# Substitutions in a minibinder against a Psychrobacter protein

The target was the DNA protection during starvation protein from Psychrobacter.

Target sequence: MSTNQIGLEKKDMTAVINKLNDLLSSYHIFYINVRGYHWNVKGEHFFSLHQQFEELYTNLQIQIDEIAERVLTLGGTPLHAYSDFAQHSSIKEDKGVFNGNDCVRGVVVGLQALIEEQRGMSAVAEEAEDQGTADLVDGYVQEQEKLVWMYNAFLG

Starting binder sequence: SSSSSLSKEERIREAAAMAKEFMRAARSGEADEEDMEEFDEFWKDFKKDFSPEEKQQFFLDYAALS

Predicted starting complex, target first:
Amino acid sequence: MSTNQIGLEKKDMTAVINKLNDLLSSYHIFYINVRGYHWNVKGEHFFSLHQQFEELYTNLQIQIDEIAERVLTLGGTPLHAYSDFAQHSSIKEDKGVFNGNDCVRGVVVGLQALIEEQRGMSAVAEEAEDQGTADLVDGYVQEQEKLVWMYNAFLG
Amino acid sequence: SSSSSLSKEERIREAAAMAKEFMRAARSGEADEEDMEEFDEFWKDFKKDFSPEEKQQFFLDYAALS
């Protein structure tokens, strides 16, 4: 017998938990990249970008907590060390970015990486009959697709 | 012949206000699937209709809204 007491197959939960921890890691690296953009951005559109980057990482912080709590709900342990985040993230640290357009391009690339990772996550969760996880990440994808369009509008 | 009563600048500002409200509603869970699809079609069409400079002005107008 390979199911837990609530009917979820343990082998499928391991895969879902591992994918959520990968995603949690990507969110943390993206979060600090966006905080860096918020702190360091210079130039003509500083105030607009400064404000939008803050709105972005503030929402990412909420989503990070929701992802970590989902890992706990599934019986896993959320990753909680910077070294683990750096190792498991699909997003790389983006250091020394000051130009507004370069910051925005970094945001777009990071959002695109999250969208791709979450589409894969949704498929894994659905195969495991974990609709709750699939619904969680599908909601993030819908929001982030719109953000990609918004930030691309800035670039023209 | 056209009978539009709004300038291009006014249309951009109005679109930014609509987008800000849509994003707020989506984040709060108040937008349903039909609302999200309607916004996606608006955004796709908007992107086709405006120059790069006009799209940038849209973002700046959006950012200026609280």
């Amino acid at each position: 017998m390979s199911t837990n007491q609530i009917g979820l197959e343990k082998k499928d939960m391991t895969a879902v938990i591992n994918k959520l921890n990968d995603l949690l890691s990507s969110y943390h690296i993206f979060y600090i990249n966006v905080r860096g953009y918020h702190w360091n951005v210079k130039g003509e559109h500083f105030f607009s970008l400064h404000q939008q980057f803050e709105e972005l990482y503030t929402n990412l912080q909420i989503q990070i907590d929701e992802i970590a709590e989902r890992v706990l709900t599934l019986g896993g342990t959320p990753l909680h060390a910077y070294s683990d985040f750096a190792q498991h993230s699909s997003i790389k640290e983006d250091k020394g970015v000051f130009n507004g357009n370069d910051c925005v391009r970094g945001v777009v690339v990071g959002l695109q990486a999250l969208i791709e990772e979450q589409r894969g996550m949704s498929a894994v969760a659905e195969e495991a009959e974990d609709q709750g996880t699939a619904d969680l990440v599908d909601g993030y994808v819908q929001e982030q697709e719109k953000l990609v369009w918004m930030y691309n509008a800035f670039l023209g | 012949s056209s009978s539009s009563s709004l300038s291009k600048e006014e249309r951009i500002r109005e679109a930014a206000a609509m987008a800000k409200e849509f994003m707020r509603a989506a984040r709060s869970g108040e937008a349903d699937e039909e609302d999200m699809e309607e916004f996606d079609e608006f955004w796709k069409d908007f992107k086709k209709d405006f120059s790069p400079e006009e799209k940038q002005q849209f973002f700046l107008d959006y950012a200026a809204l609280s």

All structures and binding effects described here were predicted, and none was measured.

## 1. W43Q

W43Q in the binder was expected to raise affinity greatly over the starting design. Trp43, in helix 2, had rested against target Trp149 and Met150. Gln43 still met Trp149 and added a hydrogen bond and packing with target Lys146. Nearby, binder Phe39 and Phe42 reached target Trp149, and binder Phe46 reached target Ala153, suggesting that the bulky indole had held its neighbours away. This design became the reference, the best so far and the basis for further substitutions.

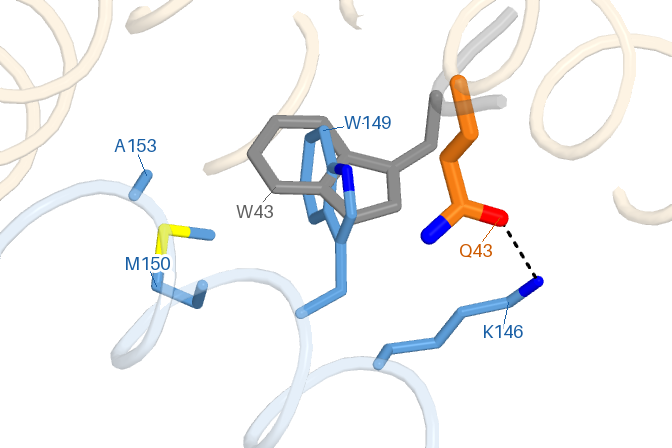
W43Q is shown with the old side chain in gray, the new one in orange, and target Lys146, Trp149, Met150 and Ala153 in blue. Here and below, any dashes link polar atoms that lie close in one sampled model; the text follows the consensus of the predictions, so the two can differ.

## 2. Y62K

With Y62K in place, predicted binding was far weaker than for the reference. Tyr62, in helix 3, had lain against target Gln52 and Met150, and the lysine variant could not be placed reliably on the target. A flexible, charged chain was probably a poor replacement for a ring covering methionine. Tyr62 was retained.

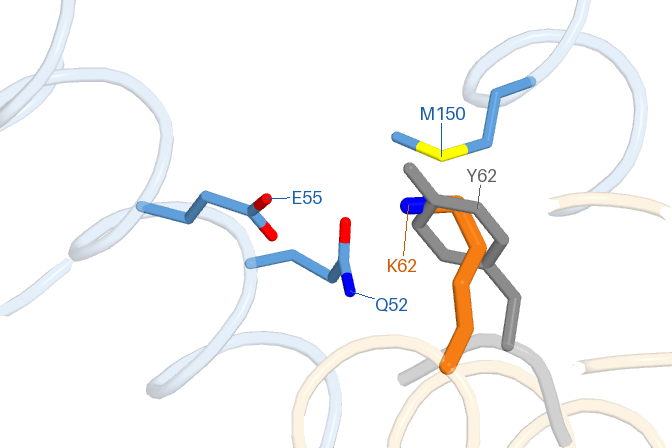
Y62K is shown beside target Gln52, Glu55 and Met150.

## 3. F58D

Where F58D was made, modelled affinity fell sharply. Phe58, in helix 3, had occupied a nonpolar patch formed by target Trp149, Met150 and Ala153. No dependable complex emerged with aspartate, plausibly because it removed the ring and brought a charge to a surface unable to solvate it. The substitution was discarded.

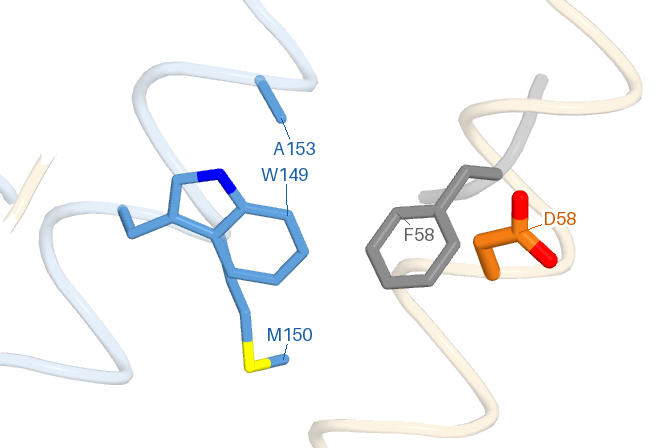
F58D is shown with target Trp149, Met150 and Ala153.

## 4. F58W/L65H

With F58W/L65H, the binder was predicted to bind much worse. In helix 3, Trp58 met the same target residues as phenylalanine had. His65 lost the marginal contact of Leu65 with target Gln51, which instead formed a hydrogen bond with binder Ser66. These contacts did not explain so large a loss, and neither substitution was kept.

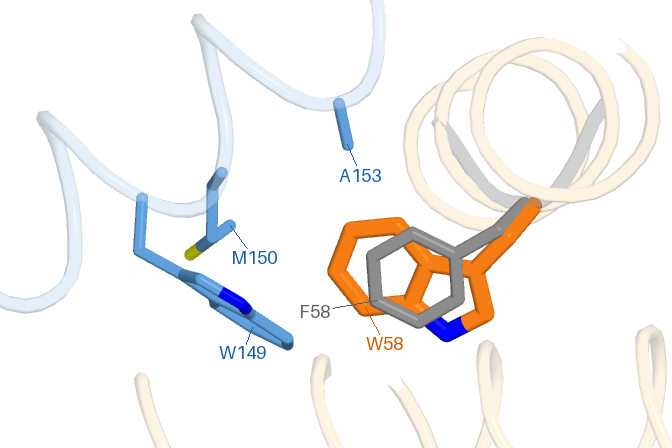
F58W is shown against target Trp149, Met150 and Ala153.

## 5. K20R/A63V

The computed effect of K20R/A63V on binding was an improvement over the reference. Arg20, in helix 1, preserved the salt bridge to target Glu55. Val63, in helix 3, kept alanine's contacts with target Ser48 and Gln52 and its backbone hydrogen bond to Gln51, while adding packing against Gln51.

Elsewhere, binder Arg27 gained a salt bridge to target Glu55 and packing against Glu143, binder Ser66 bonded to target Gln51, and binder Tyr62 left target Gln52. Fuller packing and extra charge pairing may both have helped, but the substitutions were not tested separately. Both entered the reference.

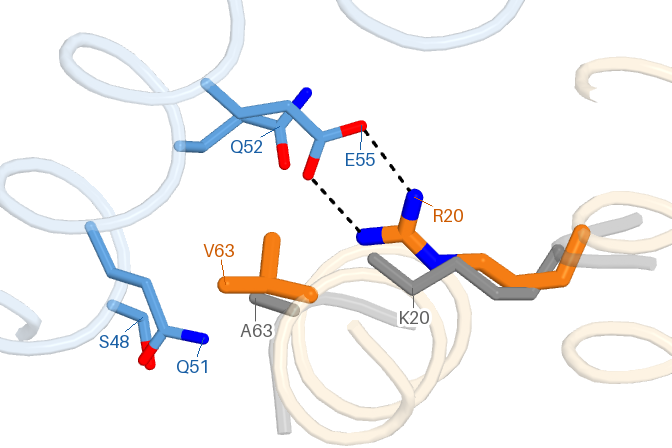
K20R/A63V is shown with target Ser48, Gln51, Gln52 and Glu55.

## 6. F22Y/R27Y

The prediction for F22Y/R27Y was probably no real difference in affinity. In helix 1, Tyr22 leaned on target Lys146 as phenylalanine had. Tyr27 exchanged arginine's salt bridges with target Glu55 and Glu143 for a hydrogen bond to Glu55, and stayed against Asn59 and Glu143. Binder Met23 shifted from target Lys146 to Met150. A polar contact with preserved packing may have stood in for the charge. The reference was unchanged.

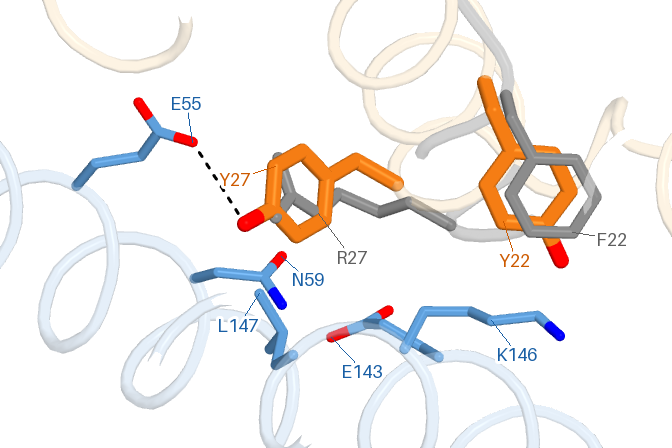
F22Y/R27Y is shown with target Glu55, Asn59, Glu143, Lys146 and Leu147.

## 7. A19F/R27L

A19F/R27L was expected to lower affinity. In helix 1, Ala19 had only grazed target Met150, whereas Phe19 reached Lys146, Trp149 and Met150. Leu27 still touched target Glu143 but gave up both salt bridges and the Asn59 contact. Target Lys146 also lost its packing with binder Phe22, its salt bridge with binder Asp40 and its hydrogen bond with binder Gln43. The added nonpolar contact apparently did not repay these losses, and the pair was dropped.

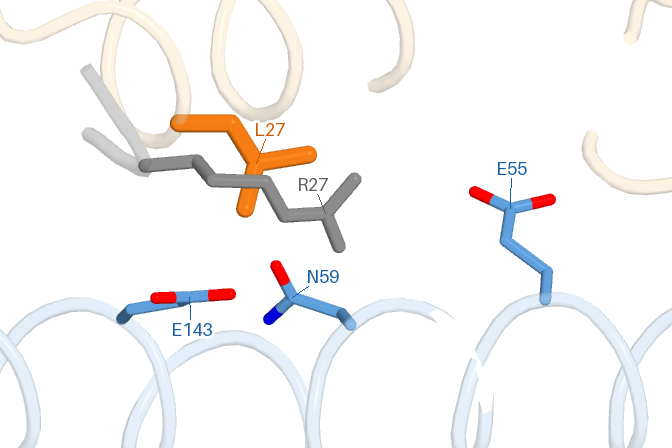
R27L is shown near target Glu55, Asn59 and Glu143.

## 8. A26L/Q43K

With A26L/Q43K in place, modelled binding was stronger than for the reference. Ala26, in helix 1, had made no lasting contact, but the longer leucine reached target Gln142 and Glu143. Lys43 stayed against target Trp149 while losing glutamine's contacts with Lys146, and the salt bridge from binder Asp40 to that target lysine also disappeared. The new leucine packing may have outweighed the polar losses, although neither substitution was isolated. Both were carried forward.

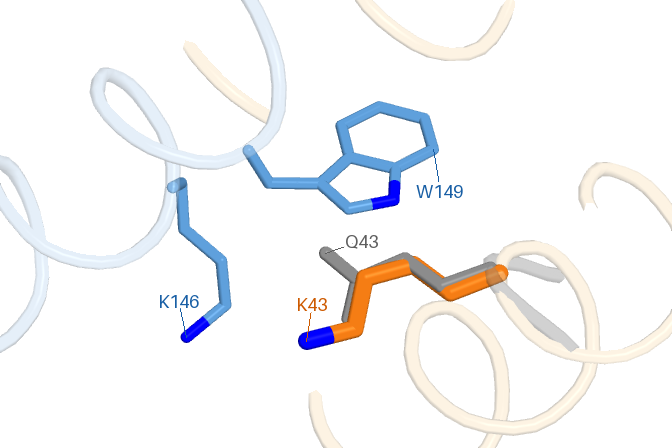
Q43K is shown beside target Lys146 and Trp149.

## 9. A19R/M23H

Where A19R/M23H was made, predicted affinity dropped steeply. In helix 1, Ala19 had sat at the edge of target Met150, and Met23 had fitted against target Lys146 and Leu147. The variant had no reliable bound arrangement. Arginine may have crowded the site with charge, or histidine may have lacked methionine's pliable, nonpolar surface. Neither was adopted.

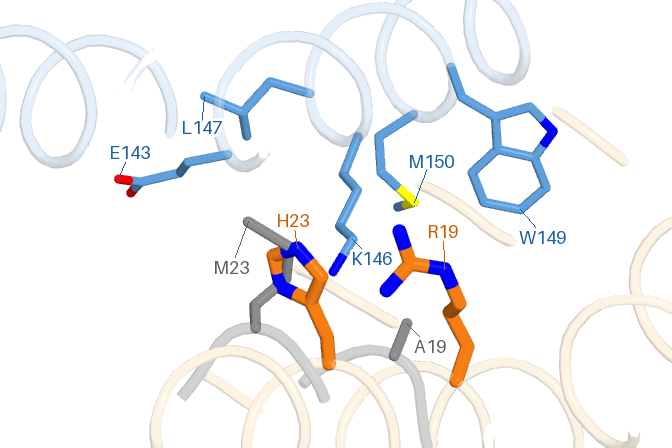
A19R/M23H is shown with target Glu143, Lys146, Leu147, Trp149 and Met150.

## 10. L60M/Y62Q

The binder carrying L60M/Y62Q was computed to bind far worse. Leu60, in helix 3, had touched target His45 and Phe154, while methionine touched His45 and Ser48. Gln62 still met target Met150, but without an aromatic face.

Binder Met23, Gln56 and Phe59 gained contacts. However, binder Pro52 left target Gly156, binder Phe58 left target Met150, and binder Val63 lost its backbone hydrogen bond to target Gln51. This suggested a less favorable seating of helix 3, and the reference stood.

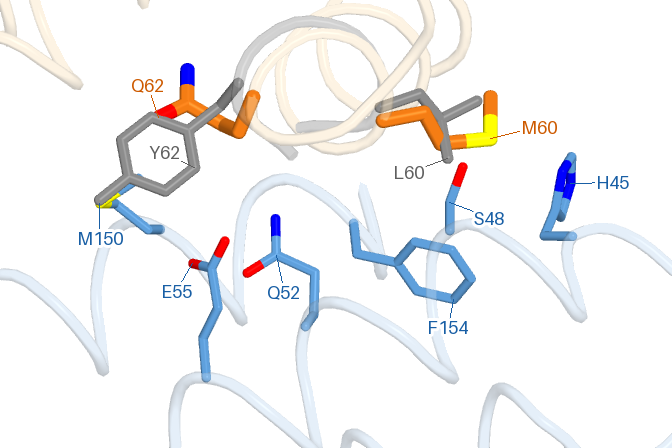
L60M/Y62Q is shown with target His45, Ser48, Gln52, Glu55, Met150 and Phe154.

## 11. F42W/F59P

The predicted effect of F42W/F59P on binding was a large reduction. Phe42, in helix 2, had contacted target Trp149, and Phe59, in helix 3, had nestled among target Leu49, Gln52, Met150, Tyr151 and Phe154. No trustworthy complex was obtained. Proline probably emptied that pocket and disturbed the helix, though the bulk of binder Trp42 may have contributed. The pair was rejected.

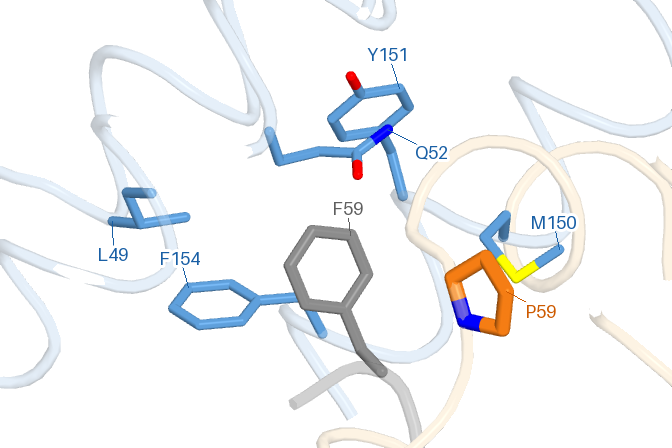
F59P is overlaid on the earlier design's pose, with target Leu49, Gln52, Met150, Tyr151 and Phe154.

## 12. F58L

For F58L, the prediction was a probable loss of affinity. Leucine kept the contact with target Trp149 but no longer reached Met150 or Ala153, while binder Lys55 gained a contact with target Gly156. Together with the aspartate and tryptophan designs, this suggested that the site favored phenylalanine's shape as well as its nonpolar character. Phe58 stayed in the binder.

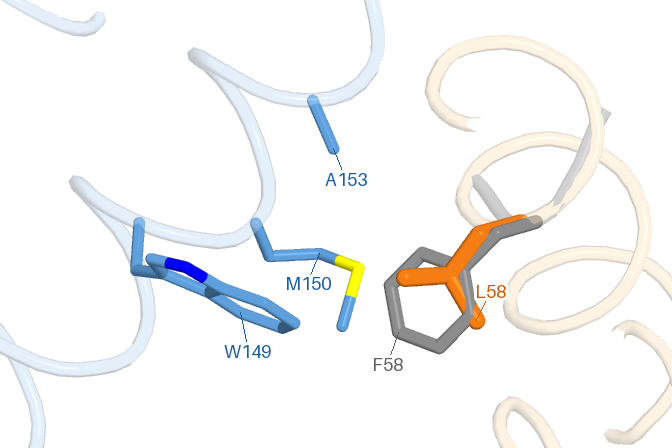
F58L is shown against target Trp149, Met150 and Ala153.

## 13. M36Y/Q56F

M36Y/Q56F was expected to lower affinity severely. Met36, in helix 2, had only brushed target Gln142 and Lys146. Gln56, in helix 3, had lain against target Phe154 and formed hydrogen bonds to His45 and the backbones of Ala153 and Phe154. The variant could not be positioned with confidence. A rigid, nonpolar ring may have fitted poorly among those polar groups, but an effect of binder Tyr36 could not be excluded. Neither substitution was retained.

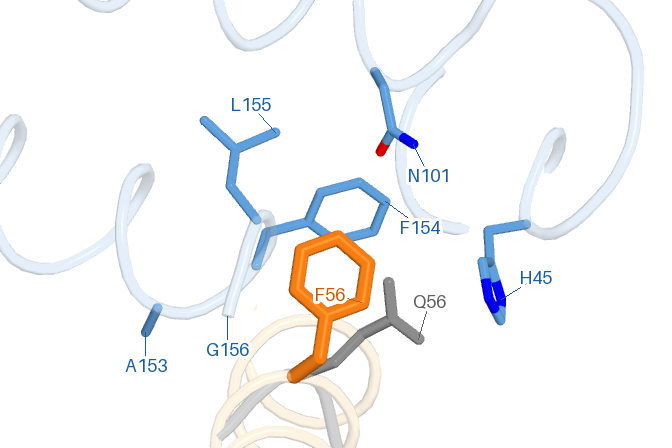
Q56F is overlaid on the earlier design's pose, with target residues including His45, Ala153 and Phe154.

## 14. F59I/Y62V

With F59I/Y62V in place, computed binding was far weaker than for the reference. Both helix 3 rings had covered target Met150, and binder Phe59 had also filled the adjoining pocket. No convincing binding mode remained. The smaller, beta-branched residues probably could not span the same surface, and the design was set aside.

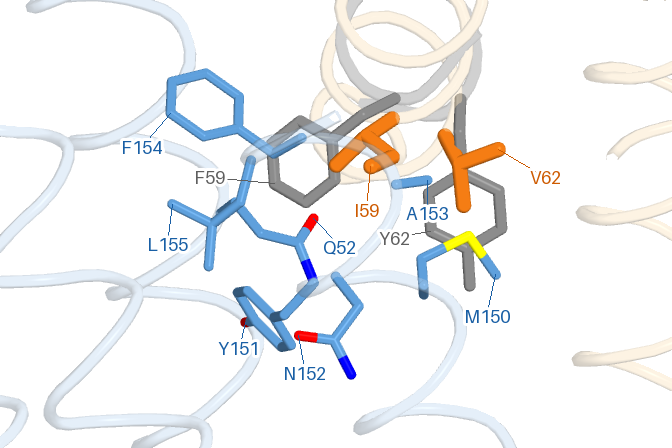
F59I/Y62V is overlaid on the earlier design's pose, with target residues including Gln52, Met150, Tyr151 and Phe154.

## 15. F42M

Where F42M was made, predicted affinity climbed. Met42, in helix 2, lay against target Trp149 as phenylalanine had. Binder Met23 gained contact with target Met150, while binder Phe46 and Phe58 lost theirs with target Ala153. The contacts alone did not explain the gain, although a flexible chain may have fitted the target's indole more comfortably. This design became the reference.

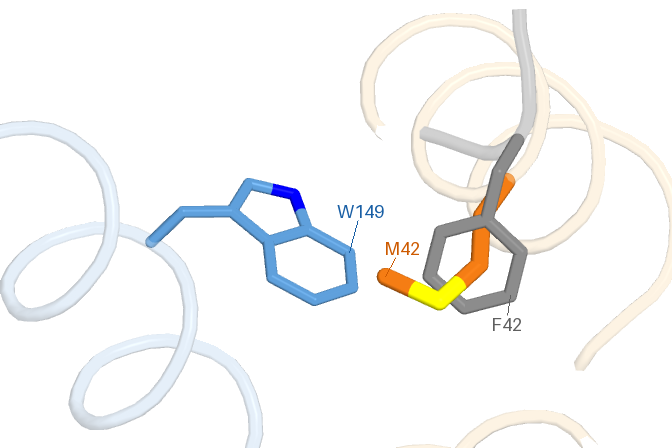
F42M is shown beside target Trp149.

## 16. Q56K

With Q56K, the binder was predicted to bind about equally well. Lys56 kept the main-chain hydrogen bond with target Ala153 and the packing against Phe154, but lost the hydrogen bonds to target His45 and the Phe154 backbone. Those bonds therefore appeared dispensable when a long, flexible side chain remained. The reference kept Gln56.

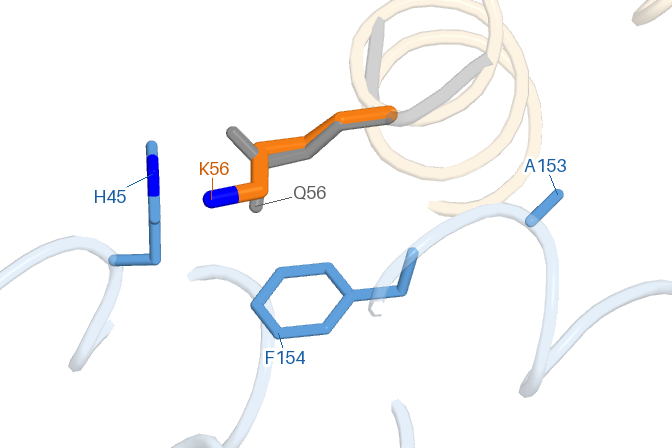
Q56K is shown with target His45, Ala153 and Phe154.

## 17. M36E

The modelled effect of M36E on binding was roughly neutral. Glutamate replaced methionine's glancing contacts at target Gln142 and Lys146 with a salt bridge to Lys146. At this apparently peripheral site, competition from water may have cancelled the benefit of pairing the charges. The substitution was not carried forward.

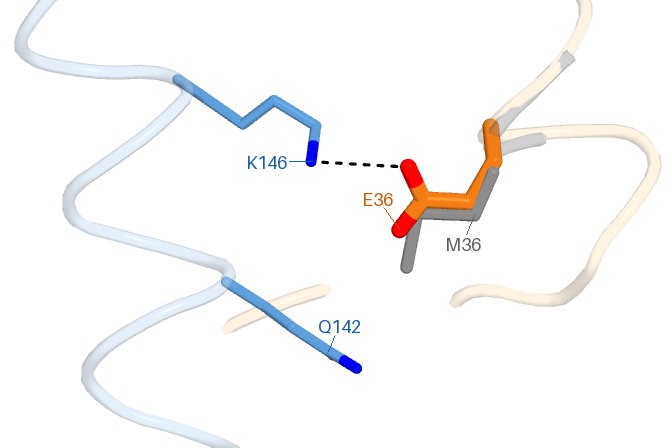
M36E is shown near target Gln142 and Lys146.

## Final design and target preferences

The best design was design 15, which carried K20R/A26L/F42M/W43K/A63V relative to the start. It was predicted to bind far better than the starting binder, and its interface was modelled with confidence.

Final binder sequence: SSSSSLSKEERIREAAAMAREFMRALRSGEADEEDMEEFDEMKKDFKKDFSPEEKQQFFLDYVALS

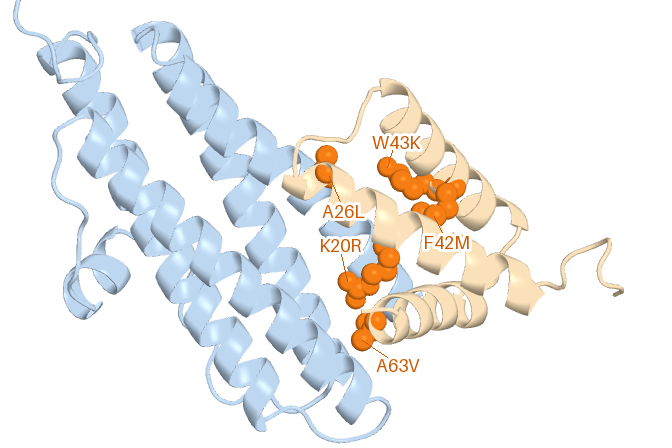
The final complex is shown with the target in pale blue, the binder in pale orange, and side chains that differ from the start as orange spheres.

The predictions favored an aromatic core on binder helix 3, with Phe58, Phe59 and Tyr62 gathered around target Met150. Beside it, binder Leu60 covered target His45 and Phe154, and binder Val63 met target Ser48, Gln51 and Gln52. Position 56 accepted either glutamine or lysine. On helix 2, flexible side chains were favored against target Trp149, namely methionine at 42 and glutamine or, alongside binder Leu26, lysine at 43.

On helix 1, the favored binder set nonpolar Met23 and Leu26 against the target helix from Gln142 to Met150, with binder Arg20 and Arg27 facing the acidic patch of target Glu55 and Glu143. Tyrosine was tolerated at 27 in a paired substitution.

The predictions argued against tryptophan at 43 and against charged or smaller replacements for the helix 3 rings. Less certainly, because the evidence came from pairs, they also disfavored bulk at 19, histidine at 23, leucine at 27 and phenylalanine at 56.